User: I have a nanobody designed against a RusA family crossover junction endodeoxyribonuclease from the Bacillus cereus group.

Target: MVRHFVVPGRAQAKQRPRLYRGVAYTPQATKDYEAKMRNEYVEAYENEDPLQGDLTVTVRVYFNKKNHGDLDNYVKTLDGLNKVAWVDDKQIKEIHAFLVIDKTVEERMEITISPLQ

Starting nanobody: QVQLVESGGGLVQAGGSLRLSCAASRRKVVILEIAWFRQAPGKEREFVAKIEVALGTTTYGDSVKGRFTISRDKGKNTVYLQMDSLKPEDTAVYYCAADTNNDSSDDAKDYDYWGQGTQVTVSS

Backbone model:
């Protein structure tokens, strides 16, 4: 059972929580991108239960300029799918992640979720 | 954009039952949890119960555990609060609330969207 979806637009790297007057908060850009990702997934798989069992996730992040952030921080945005696409992040046993830089592409993130074989 | 509409409130005798409904509609926002809170006159809002929309996992406040049951219609954006063995102390305005940012807790400040509330009055 393989699920595939696309998050259109320039990916937002997951930012660490920041401190403001001693109070930790998650930057809005991080919250907004994770919410966008959830919306795209649900549009594709609205009536599907969260995936059970061990999973492999493939992530392709497309940029049309070399001014992107670090790949691992884009991968961390998958946290936004916890309790939506899968039951628990601990189900993810493999991640295959790629940065694709090509001046002719539309910037996007492509996500494929597969059973661990 | 999330809209929440409560219904099912009313007047009931102590020991009686009521079932509240929270009808949710959304556009481009995923609802992760729905919770019920209540507020009696002169008091702070109190957590009553919550349900994780996708998983169905439920959590209850200590004052209602064993008497109230939260549930959802799997095929619909509707959450129910079955209230049994009602006491006068359960008299309050009951609100449903939605978490859309994976911040959920039993603290009202972690919920992004709120309904207008429905009155429950339990007579002795």
């Amino acid at each position: 059972m393989v699920r595939h979806f696309v998050v259109p637009g320039r990916a937002q790297a997951k930012q660490r929580p920041r401190l403001y007057r001693g109070v930790a908060y998650t930057p809005q850009a991080t919250k907004d991108y994770e919410a966008k990702m959830r919306n795209e997934y649900v549009e594709a798989y609205e009536n599907e239960d969260p995936l059970q069992g061990d999973l492999t996730v493939t992530v392709r992040v497309y940029f049309n300029k070399k001014n992107h952030g670090d790949l691992d921080n884009y991968v961390k945005t998958l946290d936004g799918l916890n309790k939506v696409a899968w039951v628990d992040d601990k189900q993810i046993k493999e991640i295959h992640a790629f940065l694709v830089i090509d001046k002719t592409v539309e910037e996007r993130m492509e996500i494929t979720i597969s059973p661990l074989q | 954009q999330v809209q929440l509409v409560e219904s099912g409130g009313g007047l009931v005798q102590a020991g009686g039952s009521l079932r509240l409904s929270c009808a949710a509609s959304r556009r481009k926002v995923v609802i992760l949890e729905i919770a019920w809170f209540r507020q009696a006159p002169g008091k702070e809002r109190e957590f009553v119960a919550k349900i994780e929309v996708a998983l169905g996992t439920t959590t209850y406040g200590d004052s209602v555990k064993g008497r109230f049951t939260i549930s959802r219609d799997k095929g619909k954006n509707t959450v129910y609060l079955q209230m049994d063995s009602l006491k006068p102390e359960d008299t309050a305005v009951y609100y449903c609330a939605a978490d859309t940012n994976n911040d959920s807790s039993d603290d009202a400040k972690d919920y992004d969207y709120w309904g207008q509330g429905t009155q429950v009055t339990v007579s002795s």

How does it sit?

Reply: It lies across helices and neighboring loops of the target. In CDR1, V30 rests against target R38 and V42, and L32 against R38. In CDR2, E52 forms a salt bridge with target K83, A54 meets target P50, and L55 contacts target P50, K83 and V87. In CDR3, the T100 backbone hydrogen-bonds to target R38, and D103 pairs with target K31. All structures and outcomes here are computed, not measured, and real binding may differ.

User: What does L55V do?

Reply: This candidate ranks higher and becomes the baseline. Valine keeps leucine's contacts with target P50, K83 and V87. The shorter side chain may fit more comfortably, though the contacts alone don't explain the gain.

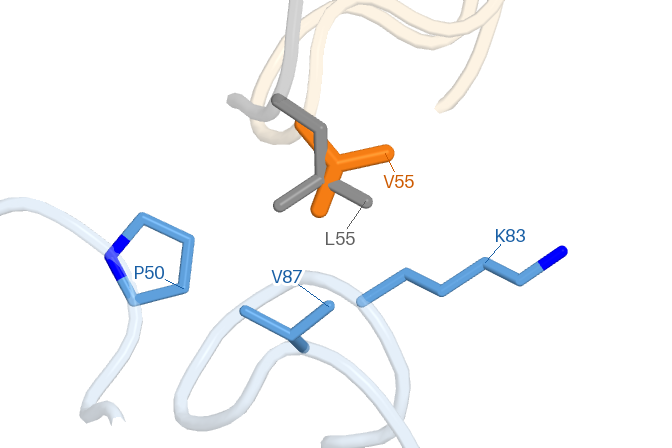
L55V beside target P50, K83 and V87, with the old side chain gray, the new one orange and target residues blue. Dashes in these pictures mark polar contacts in a single prediction; the text follows the consensus of the predictions, so the two can differ.

User: And adding V30E/D103W?

Reply: The pair is predicted to weaken binding greatly, so it is dropped. The nanobody can no longer be placed reliably. Glutamate puts a charge where V30 lay against target R38, N39 and V42, while tryptophan cannot keep the salt bridge to target K31. Either could be responsible.

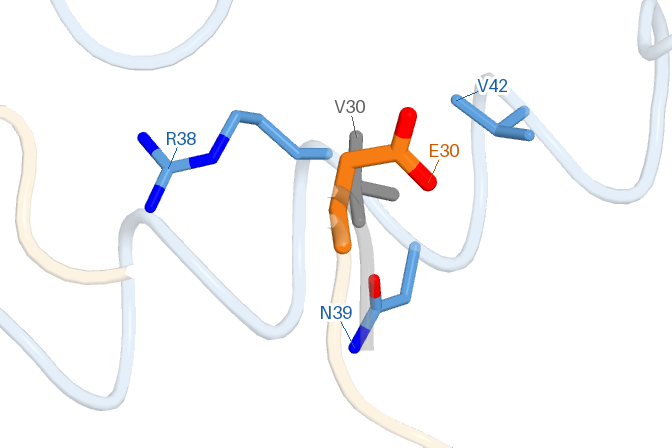
V30E with target R38, N39 and V42.

User: How about L32F/A54S?

Reply: It ranks far lower, and the baseline stays. L32 leaned on target R38, and A54 only grazed target P50, K83 and V84. With no dependable pose afterward, crowding by the aromatic ring is just one possibility, and serine may contribute too.

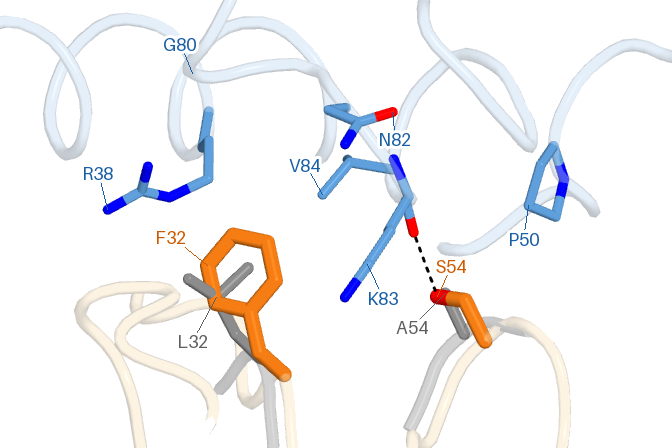
L32F/A54S among target R38, P50, G80, N82, K83 and V84.

User: What happens with T100V in CDR3?

Reply: The ranking is essentially unchanged, so threonine stays. The hydrogen bond to target R38 comes from the nanobody's backbone, which valine supplies equally well.

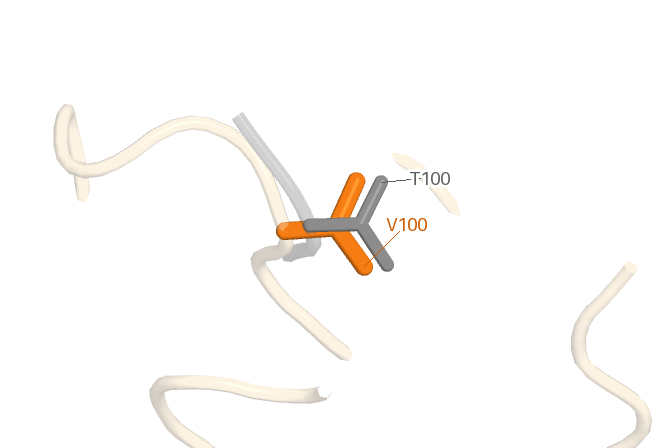
T100V, with no target residue near enough to draw.

User: And N101D next door?

Reply: It ranks level with the baseline and is not kept. Asparagine rests on target K31, whereas aspartate only brushes K31 and R38. A negative charge could suit these basic residues, but it seems too loosely engaged to help.

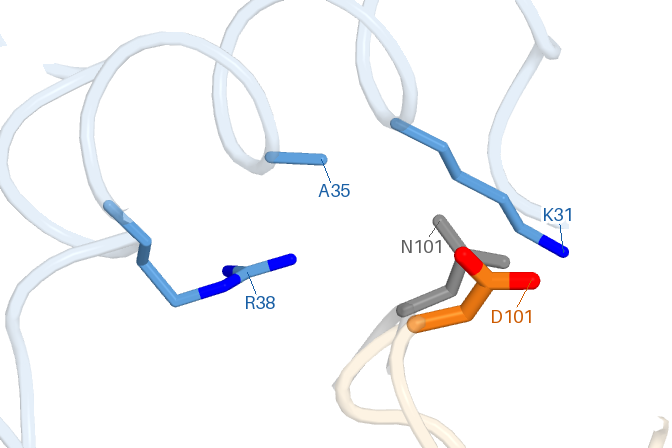
N101D near target K31, A35 and R38.

User: What about L32Y/V55T?

Reply: This candidate is predicted to destabilize the complex and is set aside. Its placement is uncertain. Tyrosine adds bulk where leucine met target R38, and threonine brings a hydroxyl to valine's contact with target P50, K83 and V87. Their effects cannot be separated.

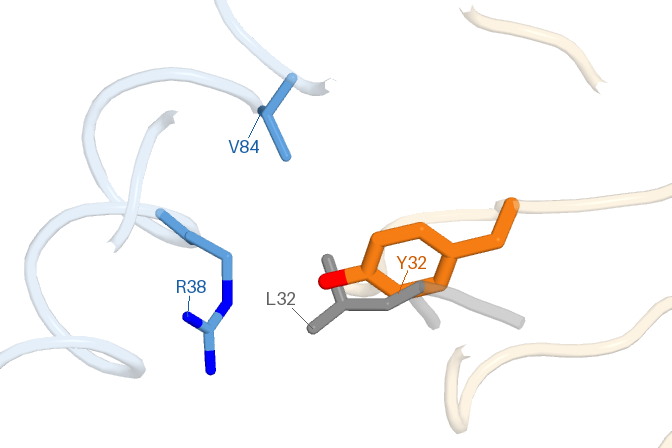
L32Y with target R38 and V84.

User: How does V30T/A54M fare?

Reply: It ranks about the same, leaving the baseline in place. T30 keeps target V42 but gives up R38 and N39. M54 settles against target V84, which alanine only grazed, while nanobody V55 loses target V87. Gains and losses may cancel.

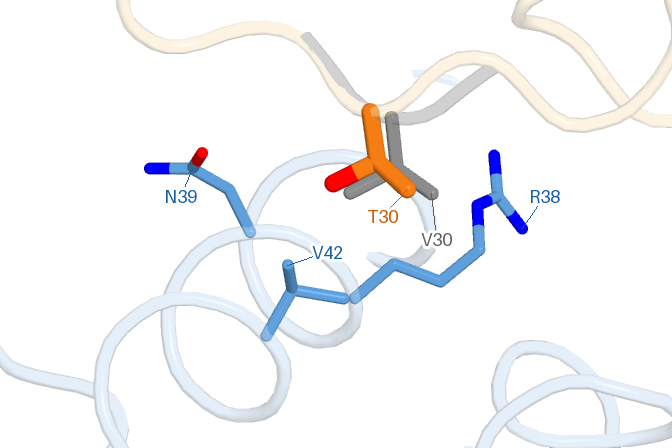
V30T beside target R38, N39 and V42.

User: What does V55Y do?

Reply: Predicted binding weakens sharply, so valine stays. Valine's fit against target P50, K83 and V87 gives way to an unresolved pose. Since leucine also fits here, tyrosine's large, rigid ring is probably too much for the space.

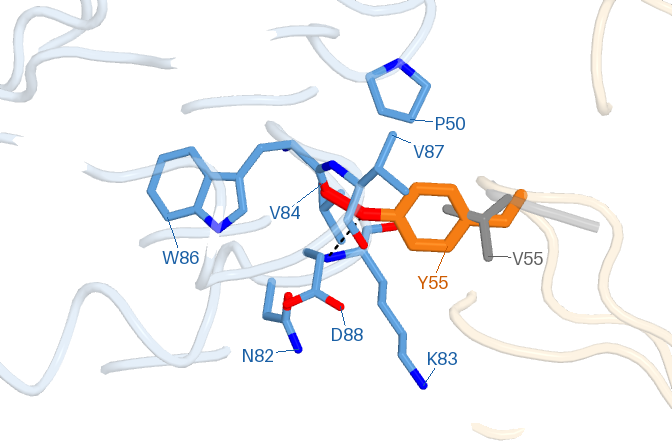
V55Y among target P50, N82, K83, V84, W86, V87 and D88.

User: And V30N?

Reply: That ranks far lower and is discarded. No trustworthy arrangement replaces valine's contacts with target R38, N39 and V42. Threonine was tolerated alongside A54M, so this spot may prefer the beta-branched shape of valine and threonine, which the more polar asparagine lacks.

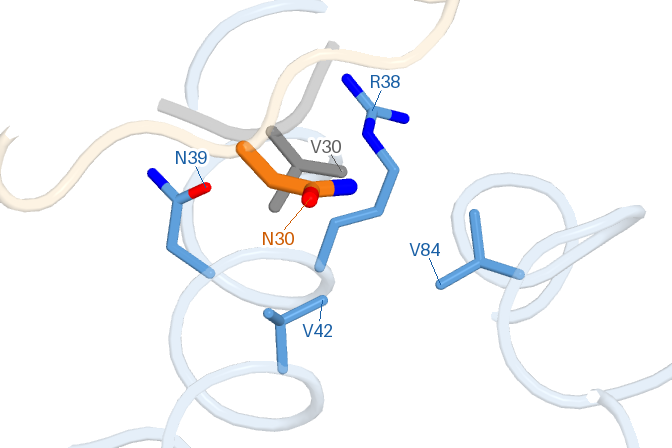
V30N with target R38, N39, V42 and V84.

User: What comes of E52P/A54Q?

Reply: The complex is predicted to be strongly destabilized, and neither mutation is kept. E52 lay along target K83 and paired with its charge, with A54 loosely alongside, but now no clear pose emerges. Proline removes that charge and may distort CDR2, although glutamine could share the blame.

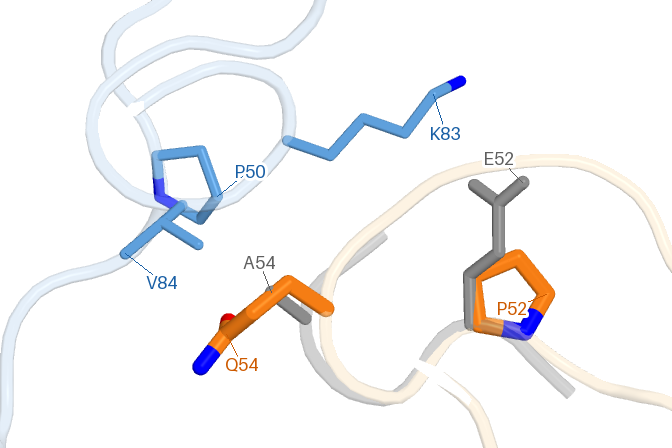
E52P/A54Q near target P50, K83 and V84.

User: And L32G/T100K?

Reply: It falls far below the baseline and is dropped. Both original residues engaged target R38, and the mutant has no reliable placement. Glycine removes a packing side chain and may loosen CDR1, while lysine could repel that arginine.

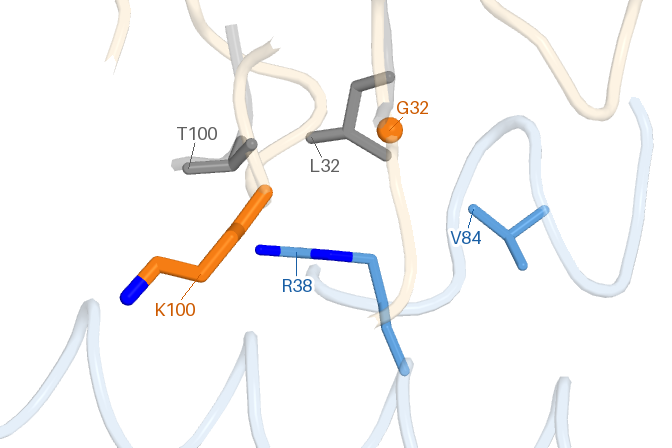
L32G/T100K with target R38 and V84.

User: What does L32V give?

Reply: It is predicted to strengthen binding and joins L55V in the baseline. Residue 32 switches from target R38 to K83. Elsewhere, nanobody E33 gains a salt bridge to K83, S104 a hydrogen bond to that same lysine, and N102 a hydrogen bond to the target N82 backbone. A compact hydrophobic side chain may let the CDRs settle closer around this target loop.

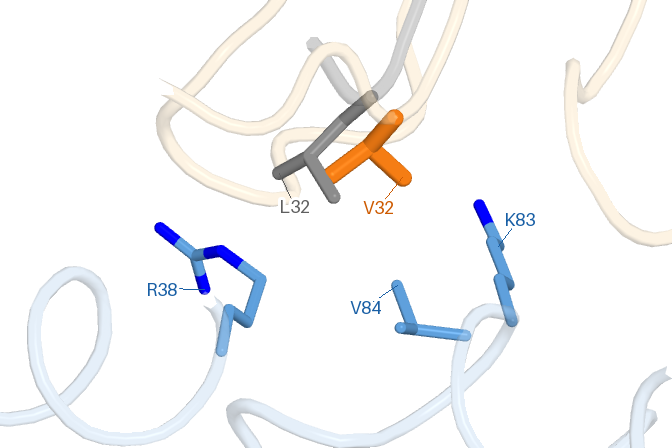
L32V beside target R38, K83 and V84.

User: How about E33Y?

Reply: This candidate ranks much lower, so glutamate remains. Tyrosine cannot form the salt bridge with target K83, and the pose becomes uncertain. That suggests the charge pair matters, though the ring's bulk may also hurt.

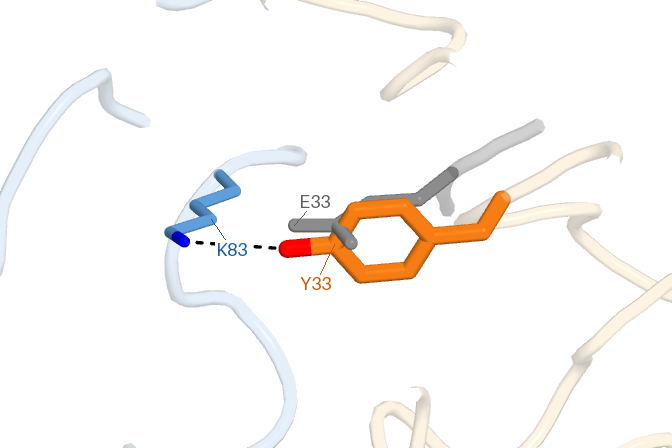
E33Y with target K83.

User: What about E52A/A54R?

Reply: Together they are predicted to stabilize the complex, and both enter the baseline. A52 still touches target K83 but loses the salt bridge. Where A54 met target P50, R54 lies against target V42 and V84 and hydrogen-bonds to the backbones of target E48 and V84. In CDR1, the K28 backbone gains a hydrogen bond to target N39, V30 gains contact with N39, and V32 reaches target V84.

Arginine offers a long stem for packing and a tip that donates hydrogen bonds, and nanobody E33 may make a second acid at target K83 dispensable. Neither mutation appears alone, so the credit belongs to the pair.

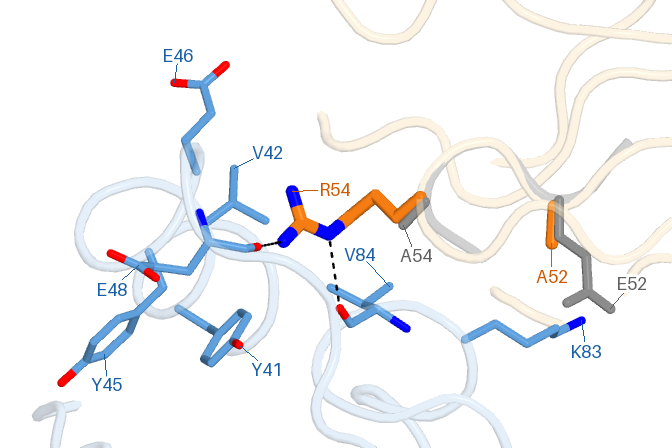
E52A/A54R among target Y41, V42, Y45, E46, E48, K83 and V84.

User: And T100Q/N102T?

Reply: It ranks lower and is not carried forward. Q100 keeps the backbone hydrogen bond to target R38. N102 hydrogen-bonded to target K83 and the backbones of target D79, G80 and N82, whereas T102 keeps only the D79 bond and merely rests against G80 and N82. Nanobody R54 also loses target V42. The thinner network is a plausible cause, but glutamine cannot be cleared.

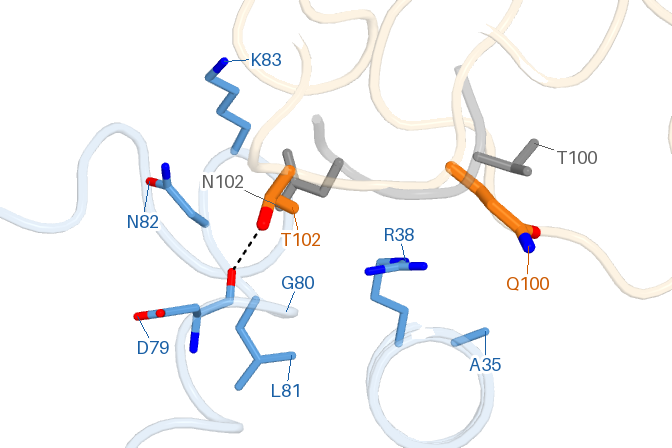
T100Q/N102T with target A35, R38, D79, G80, L81, N82 and K83.

User: What does D107S do?

Reply: Predicted binding hardly changes, and the baseline stands. Neither residue makes lasting contact with the target from this CDR3 position. Nanobody R54 loses target V42 here too, apparently at little cost.

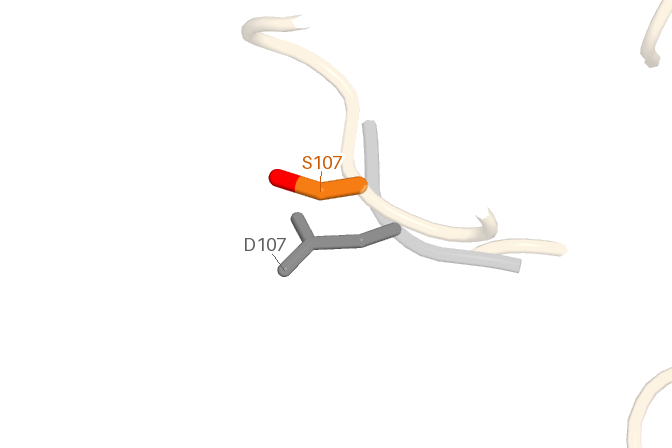
D107S, with no target residue close enough to show.

User: Which design is best overall?

Reply: The one carrying L32V/E52A/A54R/L55V, which ranks far higher than the start.

Final nanobody: QVQLVESGGGLVQAGGSLRLSCAASRRKVVIVEIAWFRQAPGKEREFVAKIAVRVGTTTYGDSVKGRFTISRDKGKNTVYLQMDSLKPEDTAVYYCAADTNNDSSDDAKDYDYWGQGTQVTVSS

Its interface is predicted with moderate confidence and also includes salt bridges from CDR1 R26 to target E46 and from framework K74 to target D49.

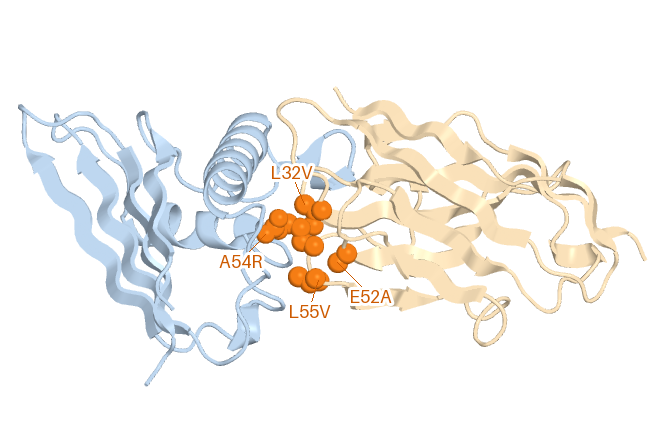
The final complex, with the target pale blue, the nanobody pale orange and side chains that differ from the start as orange spheres.

User: So what does this target want from a binder?

Reply: The predictions favor a binder that surrounds target K83 and V84 while holding the helix bearing R38, N39 and V42. On the nanobody, that means compact hydrophobic side chains at 30, 32 and 55, valine in each case, and an acid at 33 for the target's lysine. They also favor alanine at 52 paired with arginine at 54, and asparagine at 102, with the latter two bonding to target backbone. Position 100 contributes through its own backbone and tolerates valine.

They disfavor tyrosine at 33 or 55 and asparagine at 30. Aromatics or glycine at 32, glutamate at 30, proline at 52 and threonine at 102 also look risky, though each appears only alongside another mutation.